The target is a BrnT family toxin from an Omnitrophica bacterium, possibly a single domain of the full protein.

Its sequence: MRIKGFDWNRWNIEHIDRHSVTPQEVEEACYNQPISRKTKNGLYIVYGQTDAGRYLFIVVRYNPQGIVYVITARIMTKKEQIYYHKRR

The starting binder, a nanobody: QVQLVESGGGLVQPGRSLRLSCAASGYDVEGGYLAWYRQAPGKQRELVASIFPDDDTDYADSVKGRFTISRDNGKNTVYLQMNSLKPEDTAVYYCNVNGPQYWGQGTQVTVSS

This is the structural model for those sequences.
């Protein structure tokens, strides 16, 4: 998956803010040594770190033009961090 | 192809309850991203409740404590339990998946004396 851009709106910005995550942090994590995997319903999980080193778990809808709609973003669990380190 | 069919709307008195259903086909409700929106006449659609792939939920401030989103993966259906209904909840309620990707036809909820 190659990300060319992000589809931000008031709803997804407000949702991730409740997890103390900003759009900038999501974008950083998506470009900083990310691991992605496809899941069902045309969704992808992206694992990455922000510039400040926060471990983010991100779910996106990917479109054919490489624009992603961010569904949710939060801090990785410890299990997810182990997965991320083994795969990067 | 994704199809979403809302049902369970109606006319109810203030303080009563309704349960809306969104039956999905061509989309797996388990591990999906589903939401309920509503639109009152002359107003924009507003997000009411969301359920996320990891079962996290989110609610508009105006409905917190009164509405509950849930899903039954066996029936591939998402619900909105609406308690303590107010006239301000009067709207067409829409089910949506994957953000603004697929929409149902809507079901009318009218709360009036």
């Amino acid at each position: 998956m190659r990300i060319k851009g992000f589809d931000w709106n008031r709803w997804n910005i407000e949702h991730i803010d409740r997890h103390s995550v900003t759009p900038q942090e999501v974008e950083e994590a998506c470009y900083n040594q990310p691991i992605s995997r496809k899941t069902k319903n045309g969704l992808y999980i992206v694992y990455g770190q922000t510039d400040a080193g926060r471990y983010l778990f991100i779910v996106v809808r990917y479109n054919p033009q490489g624009i992603v709609y961010v569904i949710t973003a939060r801090i990785m669990t410890k299990k997810e961090q182990i997965y991320y380190h083994k795969r990067r | 192809q994704v199809q979403l069919v809302e049902s369970g709307g109606g006319l109810v008195q203030p303080g009563r309850s309704l349960r809306l259903s969104c039956a999905a086909s061509g989309y797996d409700v388990e591990g999906g991203y589903l939401a309920w929106y509503r639109q009152a006449p002359g107003k924009q659609r507003e997000l009411v409740a969301s359920i996320f792939p990891d079962d996290d939920t989110d609610y508009a401030d105006s409905v917190k404590g009164r509405f509950t989103i849930s899903r039954d993966n066996g029936k591939n259906t998402v619900y909105l339990q609406m308690n303590s209904l107010k006239p301000e909840d009067t709207a067409v309620y829409y089910c949506n998946v994957n953000g603004p990707q697929y929409w149902g036809q809507g079901t009318q909820v009218t709360v009036s004396s």

The site is a strand surface that includes the target's I45, V59, Y69 and I71, bordered by a loop carrying K40 and N41 and a helix carrying W11, H15, R18 and H19. With each chain numbered sequentially, the nanobody initially sets CDR1 against that loop, CDR2 against the helix and R74, and CDR3 against N41, R61 and Y69, while its framework touches W11. All structures and outcomes here are computed, and none has been measured. Edits are always to the binder, and each round is compared with the best so far, the working design.

The first round, D28E/D54L, scores below the start. In CDR1, the longer E28 adds a salt bridge to the target's K40. In CDR2, L54 gives up the aspartate's bridge to R74 and rests on I45. The pose shifts and the binder's E30 loses its backbone hydrogen bond to K40, but neither edit can be blamed individually.

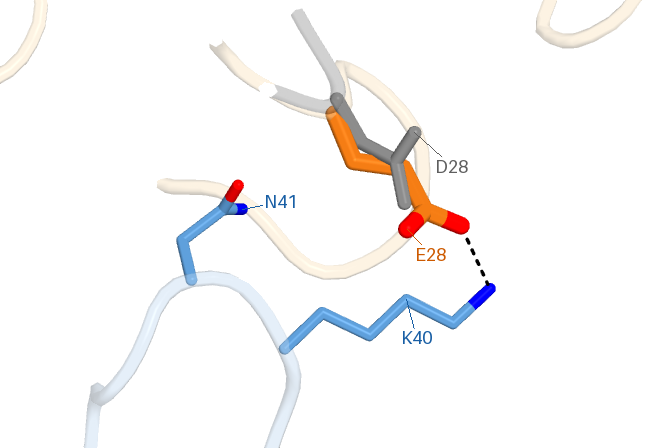
D28E beside the target's K40 and N41, with the old side chain gray, the new one orange and target residues blue. Each close-up shows one of several predicted models, with close polar atoms joined by dashes; a bond that most other predictions lack is treated as absent in the text.

With Y59L, in CDR2, predicted affinity falls. Neither side chain touches the target consistently, yet the binder moves and its D58 loses a hydrogen bond to H15. The tyrosine may support the interface indirectly.

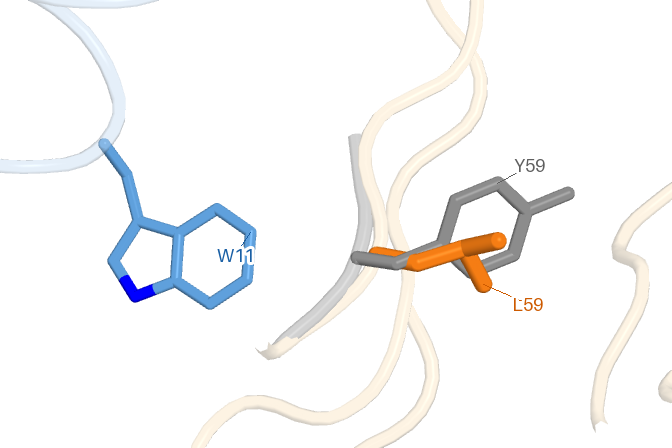
Y59L and the target's W11, with the old binder laid onto the new pose.

D58E is disfavored by the calculation. This CDR2 aspartate hydrogen-bonds to the target's H15 and pairs with R18, whereas glutamate engages H19 in a shifted pose. The charge is unchanged, so the extra length probably spoils the fit to the helix.

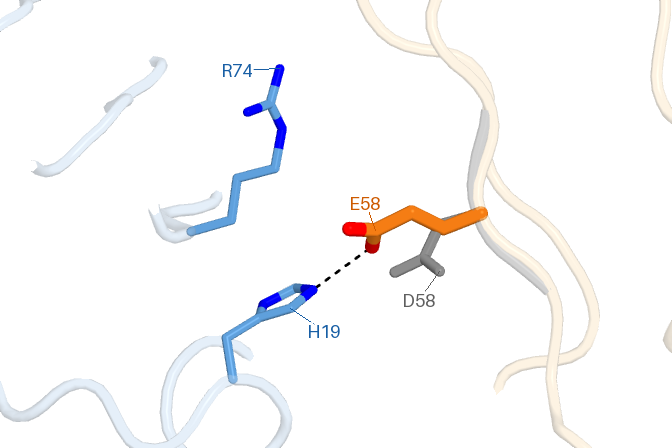
D58E with the target's H19 and R74, the old binder overlaid on the new pose.

The modelled interface deteriorates sharply with E30I/G99A, and the binder can no longer be placed reliably. E30, in CDR1, had bonded to the target's K40 through backbone, and G99, in CDR3, had grazed Y69. Losing an acid near a lysine or stiffening CDR3 could each be responsible.

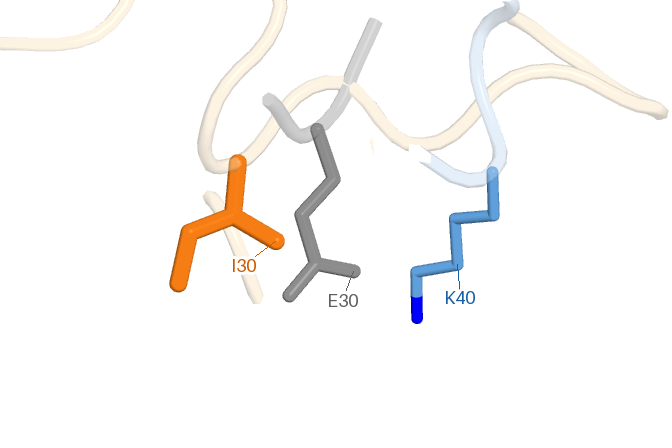
E30I beside the target's K40.

Y27N/N98Y scores far below the working design, also without a trustworthy pose. Y27, in CDR1, had leaned on the target's N41, while N98, in CDR3, had hydrogen-bonded to N41 and R61. A bulky ring may not fit where that small amide sat, though the paired edits leave this open.

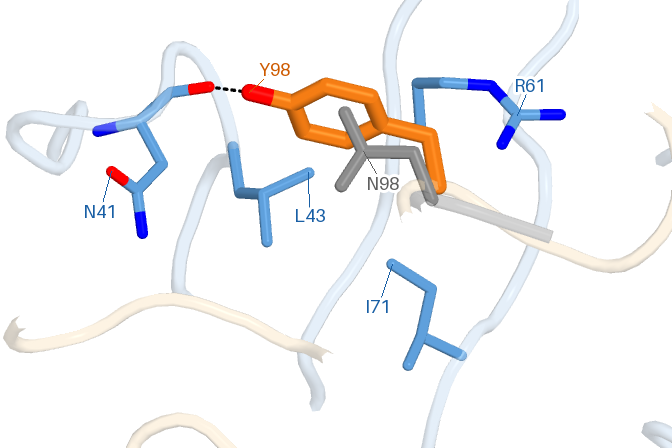
N98Y among the target's N41, L43, R61 and I71.

For D28T/Q101R, predicted affinity drops steeply and the docking becomes uncertain. D28 had lain against the target's K40, and Q101, in CDR3, against R61. Both edits make the binder more positive near basic residues, and arginine facing arginine is a plausible culprit.

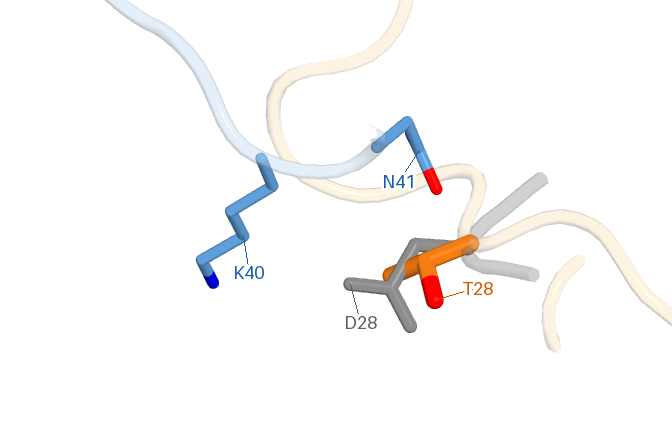
D28T next to the target's K40 and N41.

D54N/Q101E is favored by the calculation and becomes the working design. Neutral N54 leaves the target's R74, lies against F57 and hydrogen-bonds to E80, something neither leucine nor a charged aspartate can do. E101 keeps no lasting contact, so its share is unclear. The binder resettles, with G31 bonding through backbone to the target's T39, and Y33 engaging H15 and T72. Those contacts also appeared with D58E, so they cannot alone explain the gain.

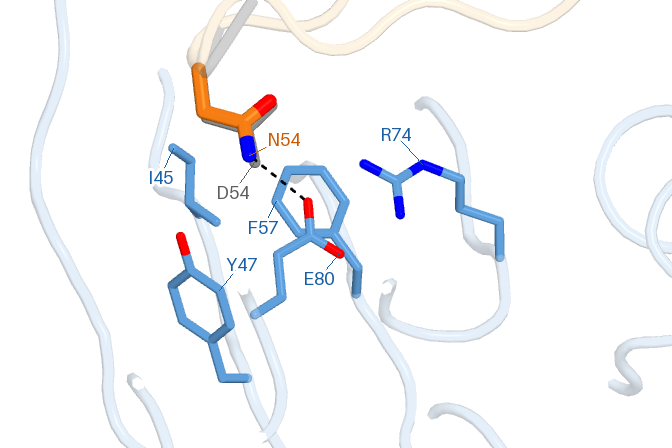
D54N with the target's I45, Y47, F57, R74 and E80, the old binder overlaid on the new pose.

The modelled interaction gets much weaker with P53L/D58S. Position 58 now only brushes the target's H19, with either side chain. P53, in CDR2, nestles against T39, I45 and V59, but leucine keeps only I45, and the bond from the binder's G31 to T39 disappears. The compact proline looks like the more important loss.

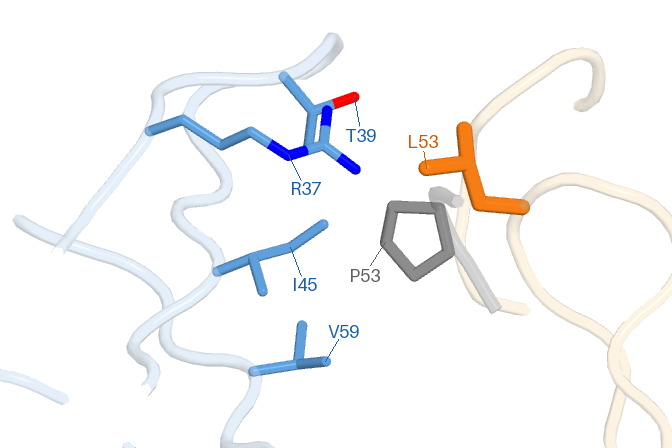
P53L among the target's R37, T39, I45 and V59.

Predicted affinity rises with D28K, which is carried forward. Position 28 keeps its backbone hydrogen bond to the target's N41 but leaves K40, and the binder's E30 now lies against that lysine. Adding positive charge here is counterintuitive, but removing a competing acid may free K40 for E30.

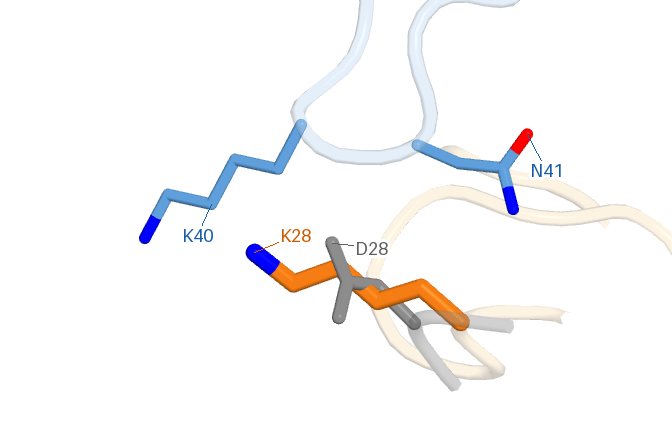
D28K beside the target's K40 and N41.

G31R is strongly disfavored, and no dependable pose emerges. This CDR1 glycine brings the backbone close enough to bond with the target's T39, and there is probably little room for a large side chain.

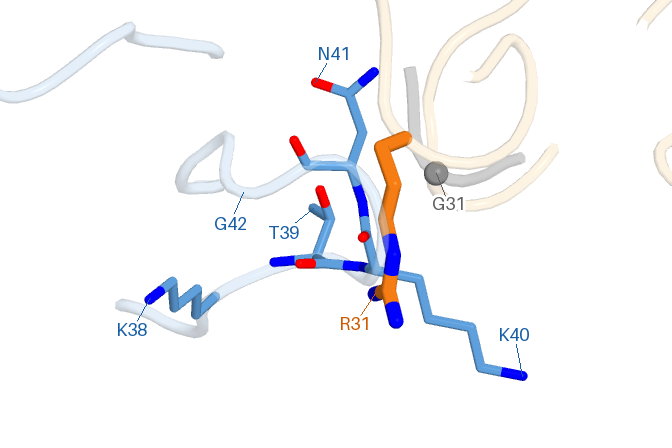
G31R against the target's loop region from K38 to G42, with the variant laid onto the earlier pose.

G99S scores about level with the working design and is not kept. Where glycine skimmed the target's W11 and Y69, serine hydrogen-bonds to R61. Meanwhile H15 changes partners from the binder's Y33 to N98, so gains and losses seem to cancel.

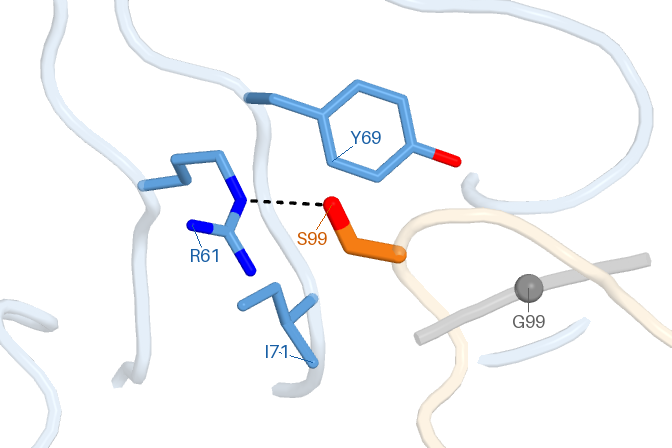
G99S with the target's R61, Y69 and I71, the old binder overlaid on the new pose.

V97I/G99V, both in CDR3, makes the modelled interaction far weaker and leaves the pose unresolved. V97 had no regular target contact. A branched valine at 99 may crowd the target's W11 and Y69, but serine was tolerated and alanine was only tried in a pair, so any size limit is tentative.

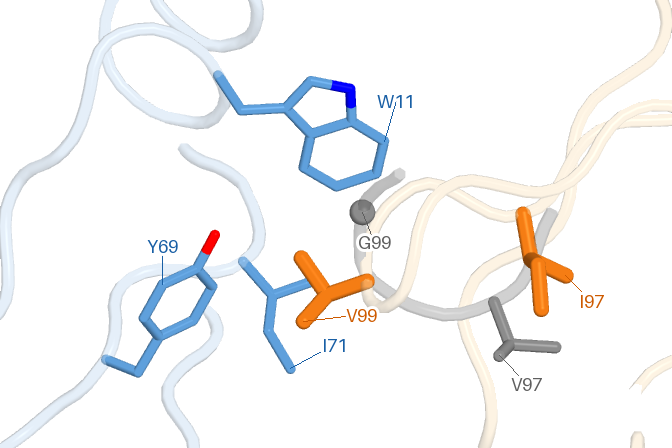
V97I/G99V near the target's W11, Y69 and I71.

Under Y33R/N98S, predicted affinity plunges, again with no reliable placement. Y33, in CDR1, had covered the target's H15, I71 and T72 with its ring and hydrogen-bonded to H15, while N98 had rested on I71. Arginine and serine are probably poor substitutes on this partly nonpolar patch.

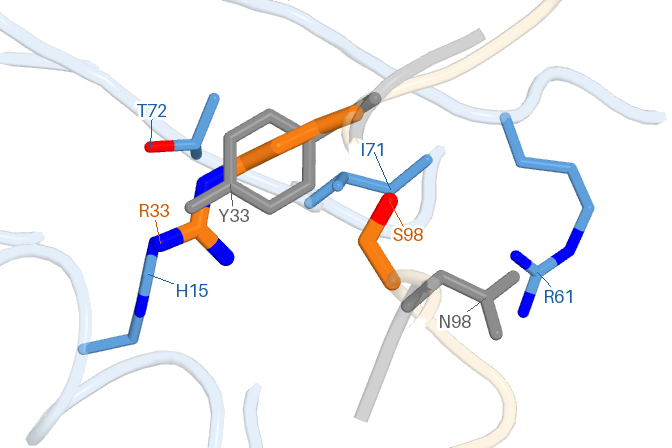
Y33R/N98S with the target's H15, R61, I71 and T72, the variant laid onto the earlier pose.

G32T, in CDR1, scores far below the working design. Both residues hardly reach the target's N41 and L43, although the binder's P53 slips from T39 toward F57. The contacts explain little of so large a drop, and the loop may need glycine's backbone freedom.

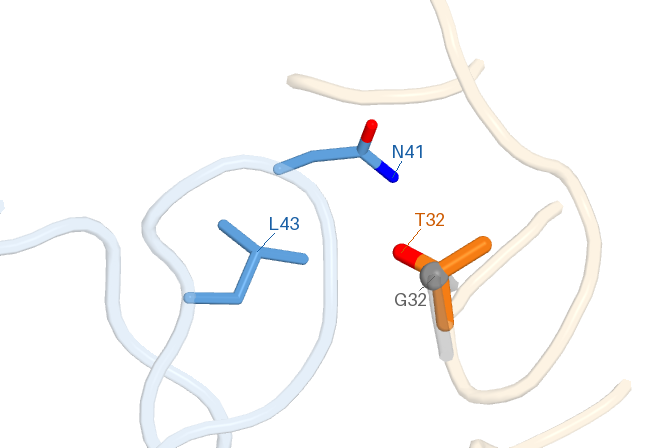
G32T near the target's N41 and L43.

The modelled interface improves with Y27N/D56A, and both edits join the working design. N27 hydrogen-bonds to the target's N41, on which tyrosine merely leaned. In CDR2, A56 sacrifices a salt bridge to R74 but removes an acid close to E80, perhaps relieving repulsion. The binder's N98 also regains bonds to N41 and R61. Credit cannot be divided, but the result points toward N98Y as the trouble in the earlier Y27N pair.

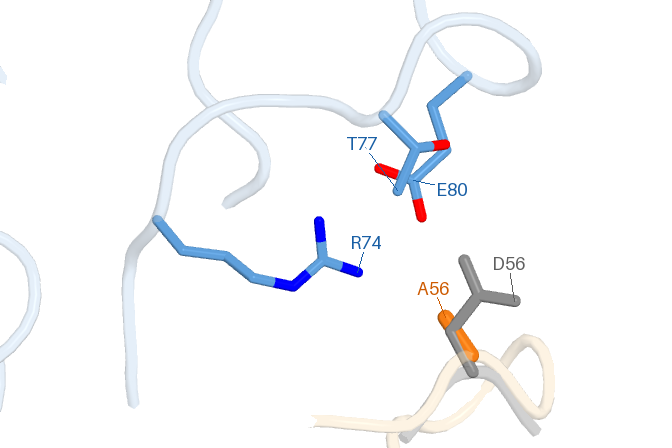
D56A beside the target's R74, T77 and E80.

G32L/N98T is heavily disfavored, and the model finds no convincing pose. The pair replaces a glycine that already proved sensitive, along with the asparagine linking the target's N41, L43 and R61. Either change might suffice.

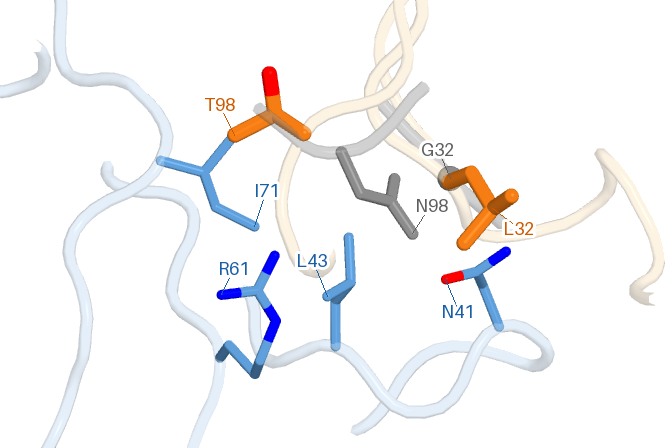
G32L/N98T with the target's N41, L43, R61 and I71, the variant laid onto the earlier pose.

With G31Y, the modelled interaction weakens greatly. The ring lies on the target's K40, but the backbone bond to T39 goes, as do the binder's contacts from N27 to N41 and from E30 to K40. As with arginine, bulk here seems to disrupt the close fit of CDR1.

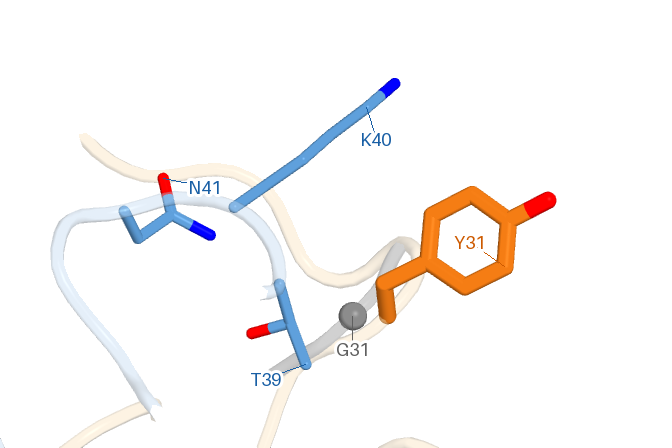
G31Y beside the target's T39, K40 and N41.

The best design overall carries Y27N/D28K/D54N/D56A/Q101E. It scores far above the start, and its interface is predicted with confidence.

Its sequence: QVQLVESGGGLVQPGRSLRLSCAASGNKVEGGYLAWYRQAPGKQRELVASIFPNDATDYADSVKGRFTISRDNGKNTVYLQMNSLKPEDTAVYYCNVNGPEYWGQGTQVTVSS

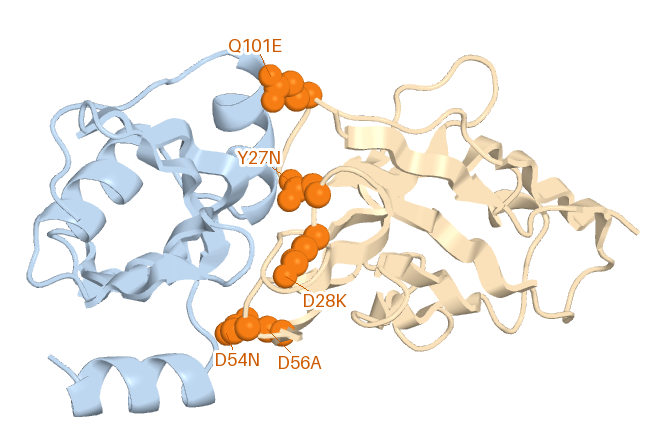
The final complex, with the target pale blue, the binder pale orange and side chains that differ from the start as orange spheres.

Against this target, the predictions favor a CDR1 that closely follows T39, K40 and N41. That means asparagine at binder position 27, lysine over aspartate at 28, glutamate at 30 to pair with K40, and glycines at 31 and 32. The strand surface is best served by the aromatic Y33 and F52, with compact P53 against the target's T39, I45 and V59. Near its R74 and E80, the favored design has a neutral hydrogen-bond donor at 54 and a small uncharged residue at 56. In CDR3 it keeps N98 for the target's N41 and R61, glycine or serine at 99, and P100 against W11 and Y69, while framework Y37 and L47 meet the helix.

The predictions argue most clearly against replacing G31 or G32 with larger residues, and against leucine at 59. Replacing Y33, P53 or N98 also looks risky, though that evidence comes from paired edits. Salt bridges alone are a poor guide, since predicted affinity rises in two rounds that each give one up to the target's R74.